Designing a nanobody against a Blautia HPr family phosphocarrier protein

The nanobody covered a patch of strands and loops beside a helix on its target, an HPr family phosphocarrier protein from Blautia. This surface mixed aspartates, lysines and serines with a short run of hydrophobic residues.

Target sequence: MTTANKTIKINDIEAAKKLVSAAVRCPFDIDIVSKGKIFIDAKSILGVLSLGIEEPLELKYEGYDENFESIVSSMLS

Starting nanobody: DVQLVESGGGLVQPGGSLRLSCAASGRTFSIYGMGWFRQAPGKEREFIGAIKVSSGRTYYALSEKGRFTISRDNSKNTLYLQMNSLRPEDTAVYYCAAATEIGGYGEKFFDYWGQGTLVTVSS

Predicted starting complex, target first:
Amino acid sequence: MTTANKTIKINDIEAAKKLVSAAVRCPFDIDIVSKGKIFIDAKSILGVLSLGIEEPLELKYEGYDENFESIVSSMLS
Amino acid sequence: DVQLVESGGGLVQPGGSLRLSCAASGRTFSIYGMGWFRQAPGKEREFIGAIKVSSGRTYYALSEKGRFTISRDNSKNTLYLQMNSLRPEDTAVYYCAAATEIGGYGEKFFDYWGQGTLVTVSS
């Protein structure tokens, strides 16, 4: 599968930092979609911090990175 | 530092097609993303979609079934909006916008805006 679409929640600032740190290491784009219409680049700490804590978010990307998958699995809704 | 000029607007009949252009000039190397918005009379400005310059990845907020397509010609620093199967409710001023910082796509992330081009869909 070359496309991922997962529902996540970012529970606190530390979770946001972990997500961004893992995302910046990926060679592929990673998008967070809030409310179906706000698209955030997961590699931007400022963008991710603009999101609501515990808000259900769509995480979208095309690619695979073992470390990133591990971090994301801890945030699955 | 970035100037955006839209063109291609005009009067078109329902069911017709129109292609809008947005020429970027100035510090174009700093552009992270470009997008299209529209504002109908008496309504709030509405996000249509955007393109990430480095990857060409497109993002669409419209629920319409693929009637609008965003593309960009990197060699000309020109953004396009192809609009098909136009309806009277598509009548609006269409705006091109550019973002120079990484963040996201939505009105608050765009730093530079064009003056707009009017599209009227009427018989």

All structures and outcomes here were computed, with no affinity measurements behind them. Residues are numbered sequentially along each chain, not by an antibody scheme. Every mutation was made in the binder, and each variant was built on and compared with the incumbent, the best design up to that point. The first incumbent was the starting nanobody, which could not be placed on the target with confidence.

Variant 1. G106N put an asparagine in place of a CDR3 glycine, whose contacts were unknown without a reliable starting pose. The variant ranked better and became the incumbent. The binder now had a defined position, with N106 lying against target I38. The added side chain may have supplied a foothold on that strand, or the removal of a flexible glycine may have steadied the loop.

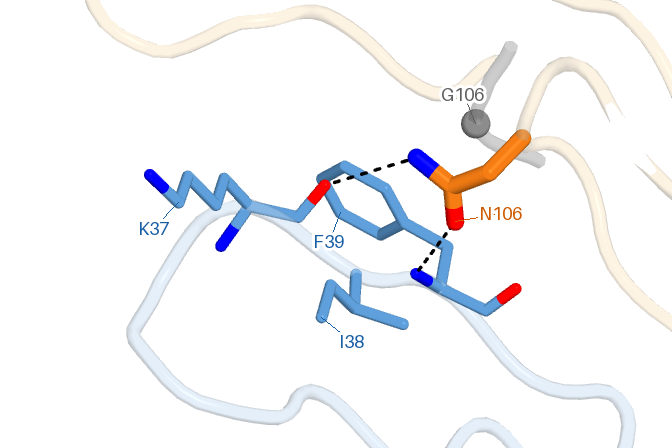
G106N near target K37, I38 and F39, with the old side chain in gray, the new one in orange and target residues in blue. Throughout, dashed lines are the polar contacts of just the one model drawn; a bond that most other predictions lack is treated as absent in the text.

Variant 2. I102H changed a CDR3 isoleucine that rested against target D41, K43 and S44 and made a backbone hydrogen bond to S44. Computed binding went down, so I102 stayed. The histidine preserved those contacts and added a hydrogen bond to D41, but binder Y32 and R57 lost their packing against target D41 and D29, respectively. The new polar contact apparently did not pay for the loosening elsewhere.

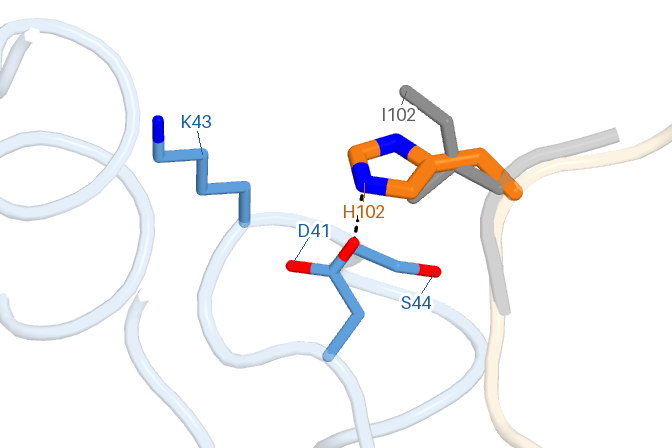
I102H beside target D41, K43 and S44.

Variant 3. Y32K replaced a CDR1 tyrosine that leaned on target D41 and hydrogen-bonded to it. The variant ranked worse and was dropped. No reliable pose emerged. Although a lysine can pair with an aspartate, its flexible chain probably could not substitute for a rigid ring holding a hydroxyl in position.

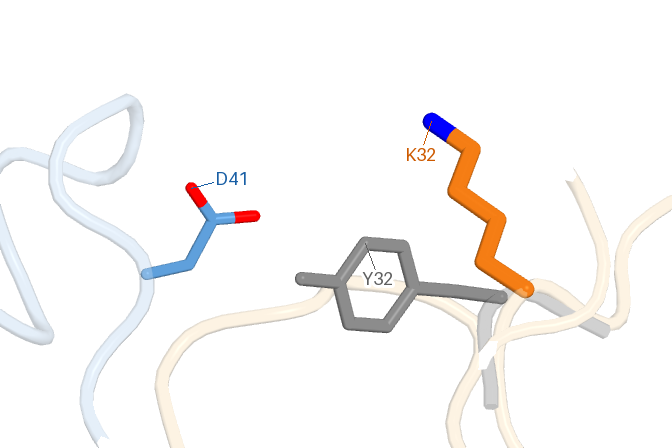
Y32K with target D41.

Variant 4. K108P exchanged a CDR3 lysine, which only grazed target S50, for proline. This variant was predicted to bind more tightly and took over as incumbent. The proline made no lasting contact with the target, but binder Y105 gained a hydrogen bond to target D41. Because proline restricts the backbone, the benefit plausibly came from the shape of the loop.

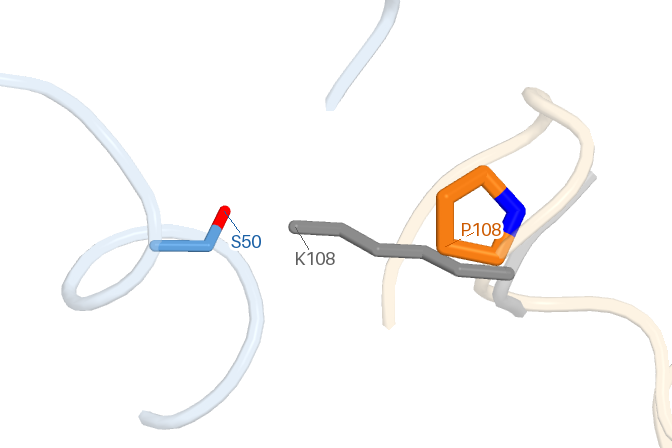
K108P near target S50.

Variant 5. T100I placed a larger, hydrophobic side chain at a CDR3 position that had no stable contact with the target. It ranked far lower, and the threonine was retained. The complex could no longer be modelled with confidence. Interface contacts did not explain this, though T100 may have supported the loop from within.

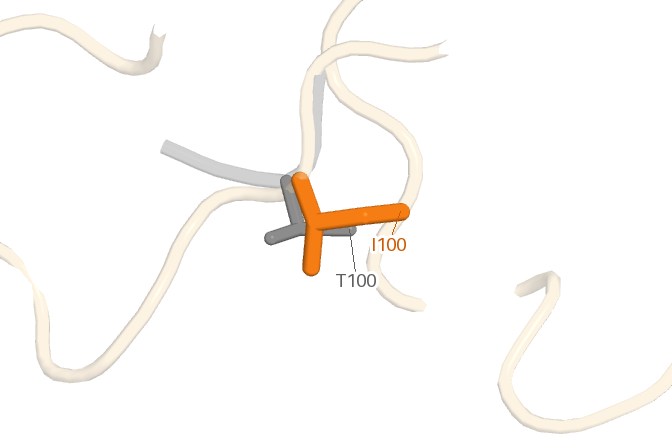
T100I laid onto the earlier design's pose, with no target residue close enough to draw.

Variant 6. K52R and I102P were made together. In CDR2, K52 lay against target D29 and formed salt bridges with D29 and D41, while in CDR3, I102 touched target D41, K43 and S44. The pair was predicted to bind more weakly and was set aside. The arginine added a salt bridge to target D31, but the proline only brushed D41 and S44, and the backbone hydrogen bond to S44 vanished. Binder R57 also lost its packing on target D29, and binder Y105 its hydrogen bond to target D41. These losses may have outweighed the extra charge pairing, though neither mutation was tested alone.

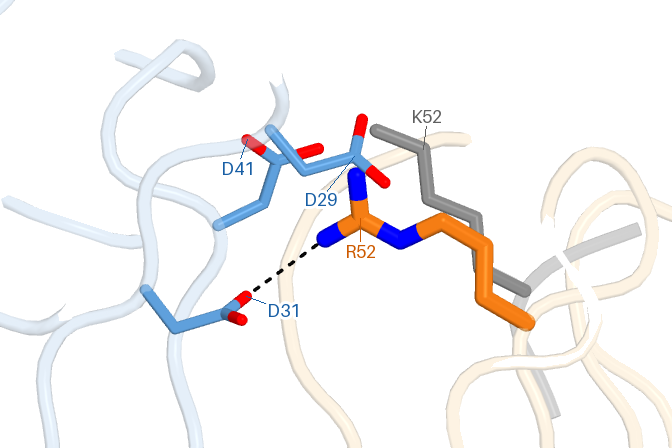
K52R among target D29, D31 and D41.

Variant 7. Y105T shortened a CDR3 tyrosine that lay across target F39 and D41, hydrogen-bonded to D41 and paired backbone to backbone with F39. Computed binding fell sharply, and the incumbent stood. The variant had no dependable pose. Threonine can make the same backbone bond in principle, so the loss of the broad aromatic surface was the likelier cause.

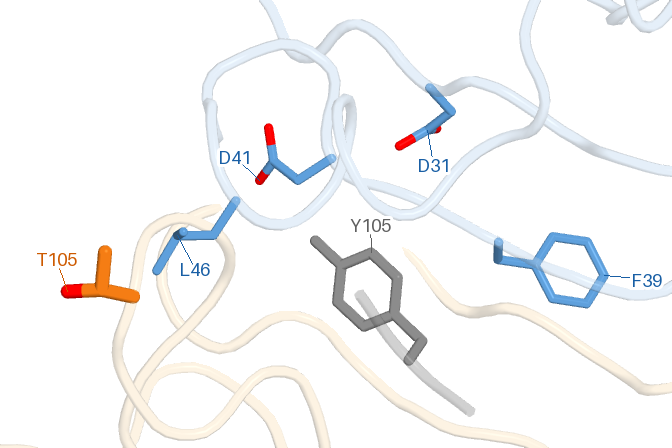
Y105T laid onto the earlier design's pose, with target D31, F39, D41 and L46.

Variant 8. G103E gave an acidic side chain to a CDR3 glycine whose backbone hydrogen-bonded to the backbone of target D41. The mutation was predicted to be very harmful and was discarded. The binder's placement became uncertain. Such a close approach of two backbones probably left little room for glutamate, which would also have brought negative charge near an aspartate.

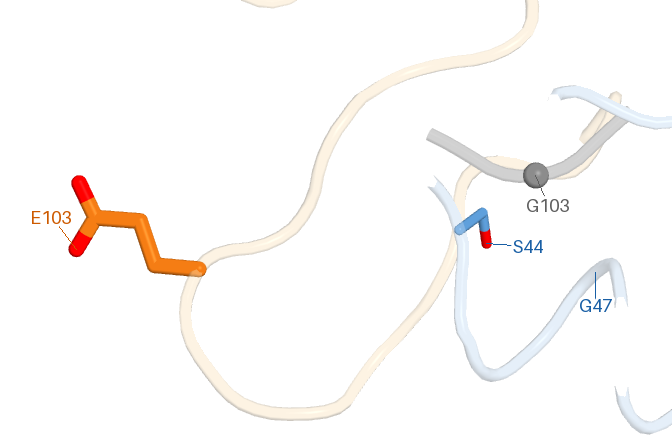
G103E superimposed on the earlier design's pose, near target S44 and G47.

Variant 9. Y32N and Y59E replaced two tyrosines. Y32 touched and hydrogen-bonded to target D41, while Y59, in CDR2, did the same with target D31 and also met target F39. The variant ranked far worse and was not kept. It gave no trustworthy pose. Removing both rings and placing a glutamate beside target D31 could each have hurt, but their shares could not be separated.

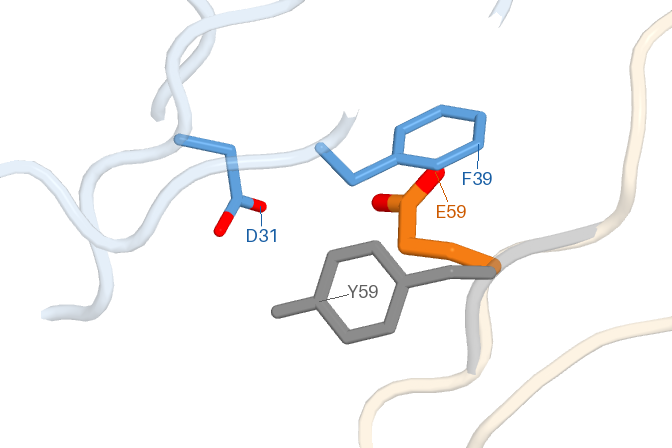
Y59E laid onto the earlier design's pose, beside target D31 and F39.

Variant 10. F110M swapped a CDR3 phenylalanine with no persistent target contact for the more flexible methionine. Computed binding went up, and the mutation was carried forward. M110 did not engage the target either, and the hydrogen bond from binder Y105 to target D41 disappeared, suggesting that this bond was dispensable. The contacts left the gain unexplained.

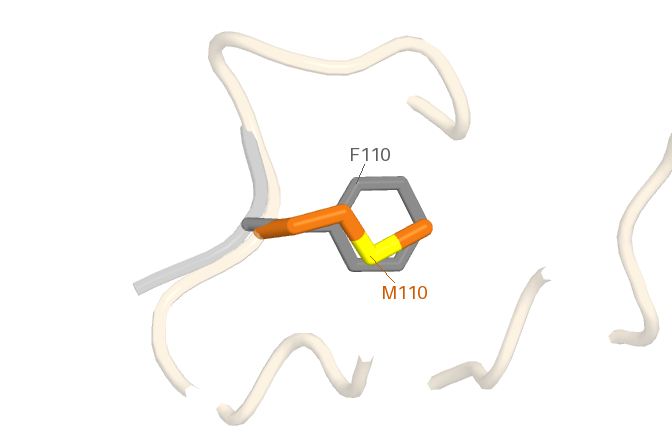
F110M, with no target residue near enough to be shown.

Variant 11. I102Y and F109Y introduced two tyrosines into CDR3, where I102 sat against target D41, K43 and S44, and F109 against target I40. The variant was predicted to bind far more weakly, leaving the incumbent in place. No convincing pose was found. A bulky ring at 102 may have crowded the target loop, or a hydroxyl at 109 may have suited its hydrophobic partner poorly.

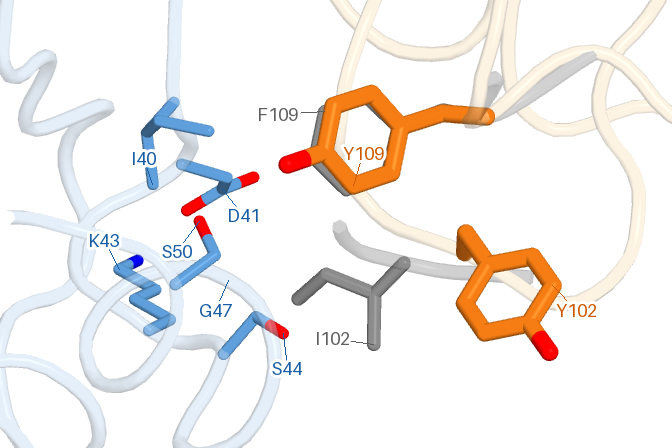
I102Y and F109Y laid onto the earlier design's pose, with target I40, D41, K43, S44, G47 and S50.

Variant 12. G104W enlarged a CDR3 glycine that skimmed target F39, I40 and D41, while F109Q put a polar amide in place of the ring touching target I40. Together they ranked far lower and were rejected. The variant could not be positioned reliably. Tryptophan may not have fitted so close to the strand, and glutamine probably gave up hydrophobic packing, but either could have dominated.

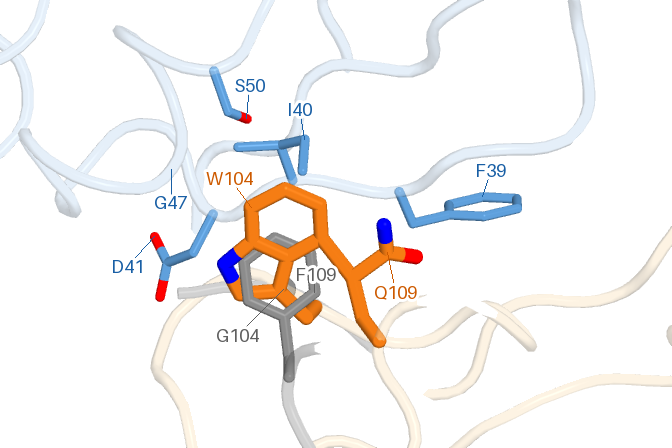
G104W and F109Q with target F39, I40, D41, G47 and S50.

Variant 13. N106F altered the CDR3 asparagine, which by now hydrogen-bonded to the backbone of target K37 and F39 as well as touching I38. Computed binding dropped steeply, so N106 remained. The phenylalanine settled against target I38 and I40, and binder F109 gained contact with target S50, but the hydrogen bonds were gone. An exposed strand edge offers polar backbone groups, and satisfying them with an amide seemed to matter more than extra packing.

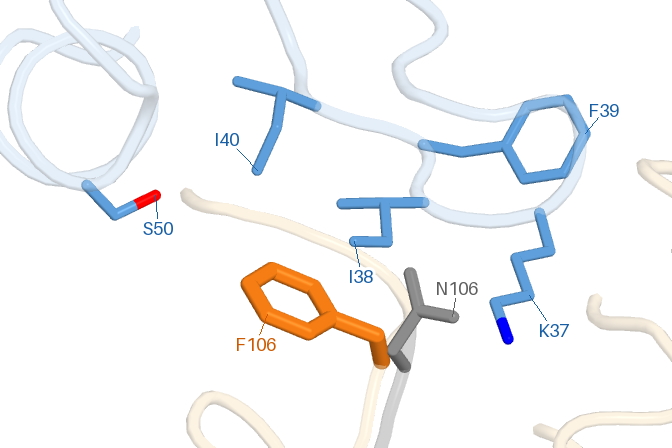
N106F alongside target K37, I38, F39, I40 and S50.

Variant 14. G33A in CDR1 and A99S in CDR3 each slightly enlarged a residue that had no regular contact with the target. The pair ranked higher and became the incumbent. Neither new side chain took up a steady contact, so the interface offered no explanation. One or both may have helped to brace the binding loops.

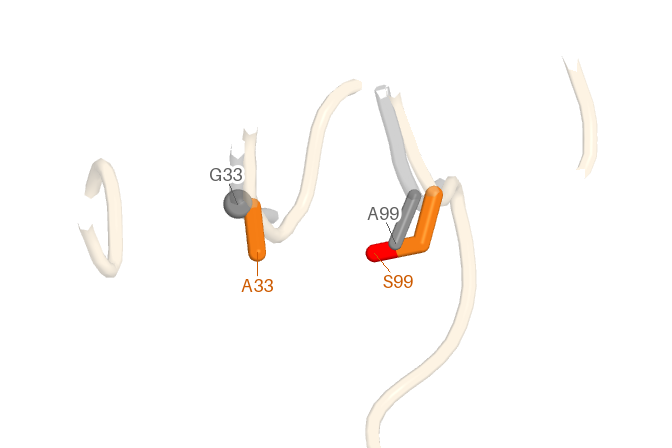
G33A and A99S, with no target residue within drawing distance.

Variant 15. Y32S trimmed the CDR1 tyrosine that still touched and hydrogen-bonded to target D41. The mutation was predicted to be harmful and was not adopted. Serine made no stable target contact, and binder I102 lost its packing on target K43, although binder Y105 regained packing and a hydrogen bond with target D41. Like the earlier replacements at position 32, this suggested that the tyrosine's reach and rigidity mattered along with its polarity.

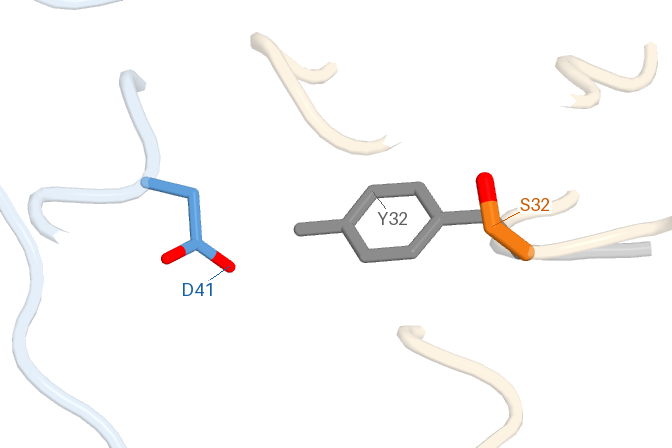
Y32S with target D41.

Variant 16. Y105Q and N106Q changed neighbours in CDR3. Y105 rested on target F39 and paired with its backbone, and N106 hydrogen-bonded to the backbone of target K37 and F39. The variant ranked far worse, and both mutations were dropped. Its pose was unresolved. Losing the ring at 105 might have been enough, as with threonine, so the effect of a longer amide at 106 remained unknown.

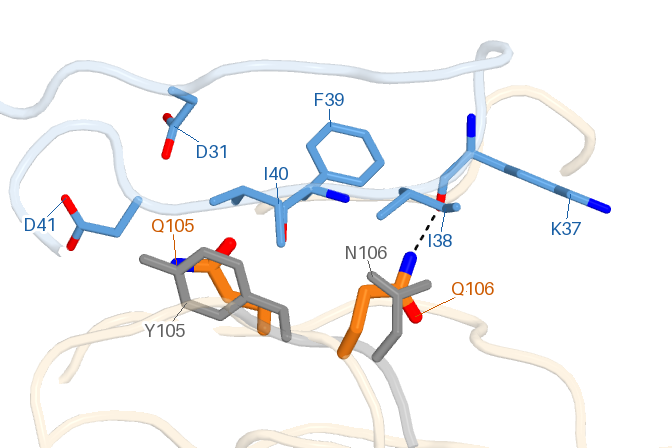
Y105Q and N106Q with target D31 and K37 through D41.

Variant 17. R57K exchanged one basic residue for another in CDR2, where the arginine lay against target D29 and formed a salt bridge with target D31. Computed binding was about the same, and the incumbent kept R57. Lysine preserved the salt bridge but lost the packing, which implied that positive charge was the more useful feature here.

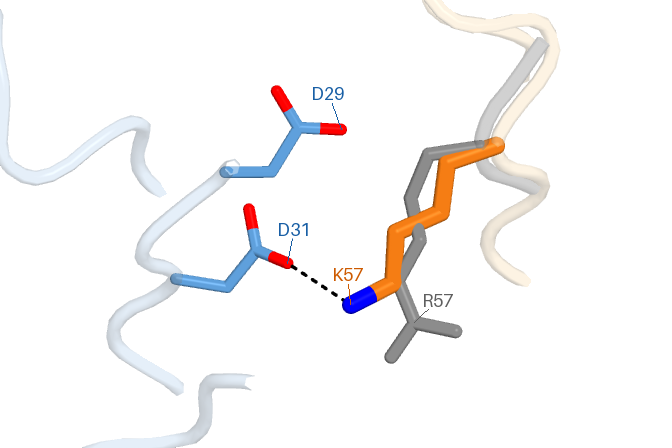
R57K near target D29 and D31.

Variant 18. F109N put a small polar residue in place of the CDR3 phenylalanine that touched target I40. It was predicted to bind more weakly and was left out. The asparagine held no steady contact with the target, probably because it was too short and too polar to cover the isoleucine.

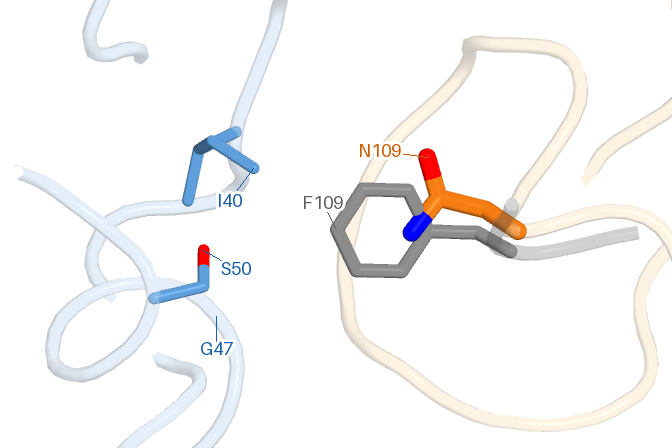
F109N with target I40, G47 and S50.

The best design overall was variant 14, which carried G33A, A99S, G106N, K108P and F110M. It ranked far better than the start and had a confidently predicted interface.

Final nanobody: DVQLVESGGGLVQPGGSLRLSCAASGRTFSIYAMGWFRQAPGKEREFIGAIKVSSGRTYYALSEKGRFTISRDNSKNTLYLQMNSLRPEDTAVYYCAASTEIGGYNEPFMDYWGQGTLVTVSS

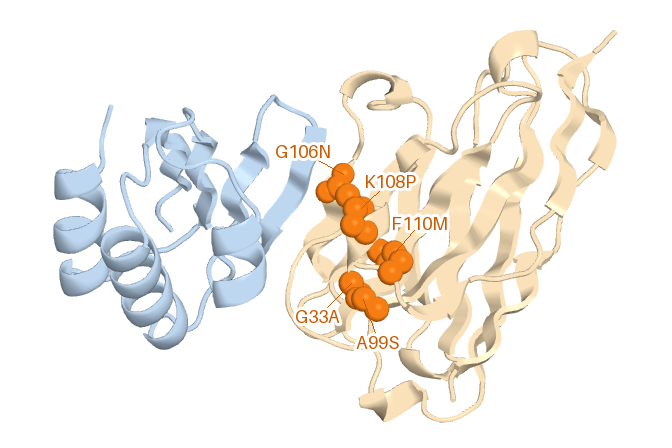
The whole final complex, with the target in pale blue, the binder in pale orange and side chains that differ from the start as orange spheres.

The predictions favored a binder that ran CDR3 along the target strand from K37 to D41. Binder G103 and Y105 paired with the backbone of target D41 and F39, respectively, and an asparagine at 106 bonded to the backbone of target K37 and F39. Hydrophobic side chains surrounded these bonds. Binder Y105, Y59 and framework F47 met target F39, binder F109 covered target I40, and binder I102 fitted against target D41, K43 and S44.

At the target's aspartates, the favored design offered positive charges and hydroxyls. Binder K52 bridged target D29 and D41, and either arginine or lysine at 57 paired with target D31. Binder Y32, S55 and Y59 hydrogen-bonded to target D41, D29 and D31, respectively.

The predictions disfavored replacing the binder's rings at 32, 105 and 109 with polar, nonaromatic side chains, putting glutamate at 103, or trading the amide at 106 for a hydrophobic ring. They also favored keeping I102 and, on the weaker evidence of double mutations, Y59 and G104. Away from direct contact, they preferred threonine to isoleucine at 100, along with P108, M110 and the pair A33 and S99, perhaps because these residues held the loops in a shape that matched the target.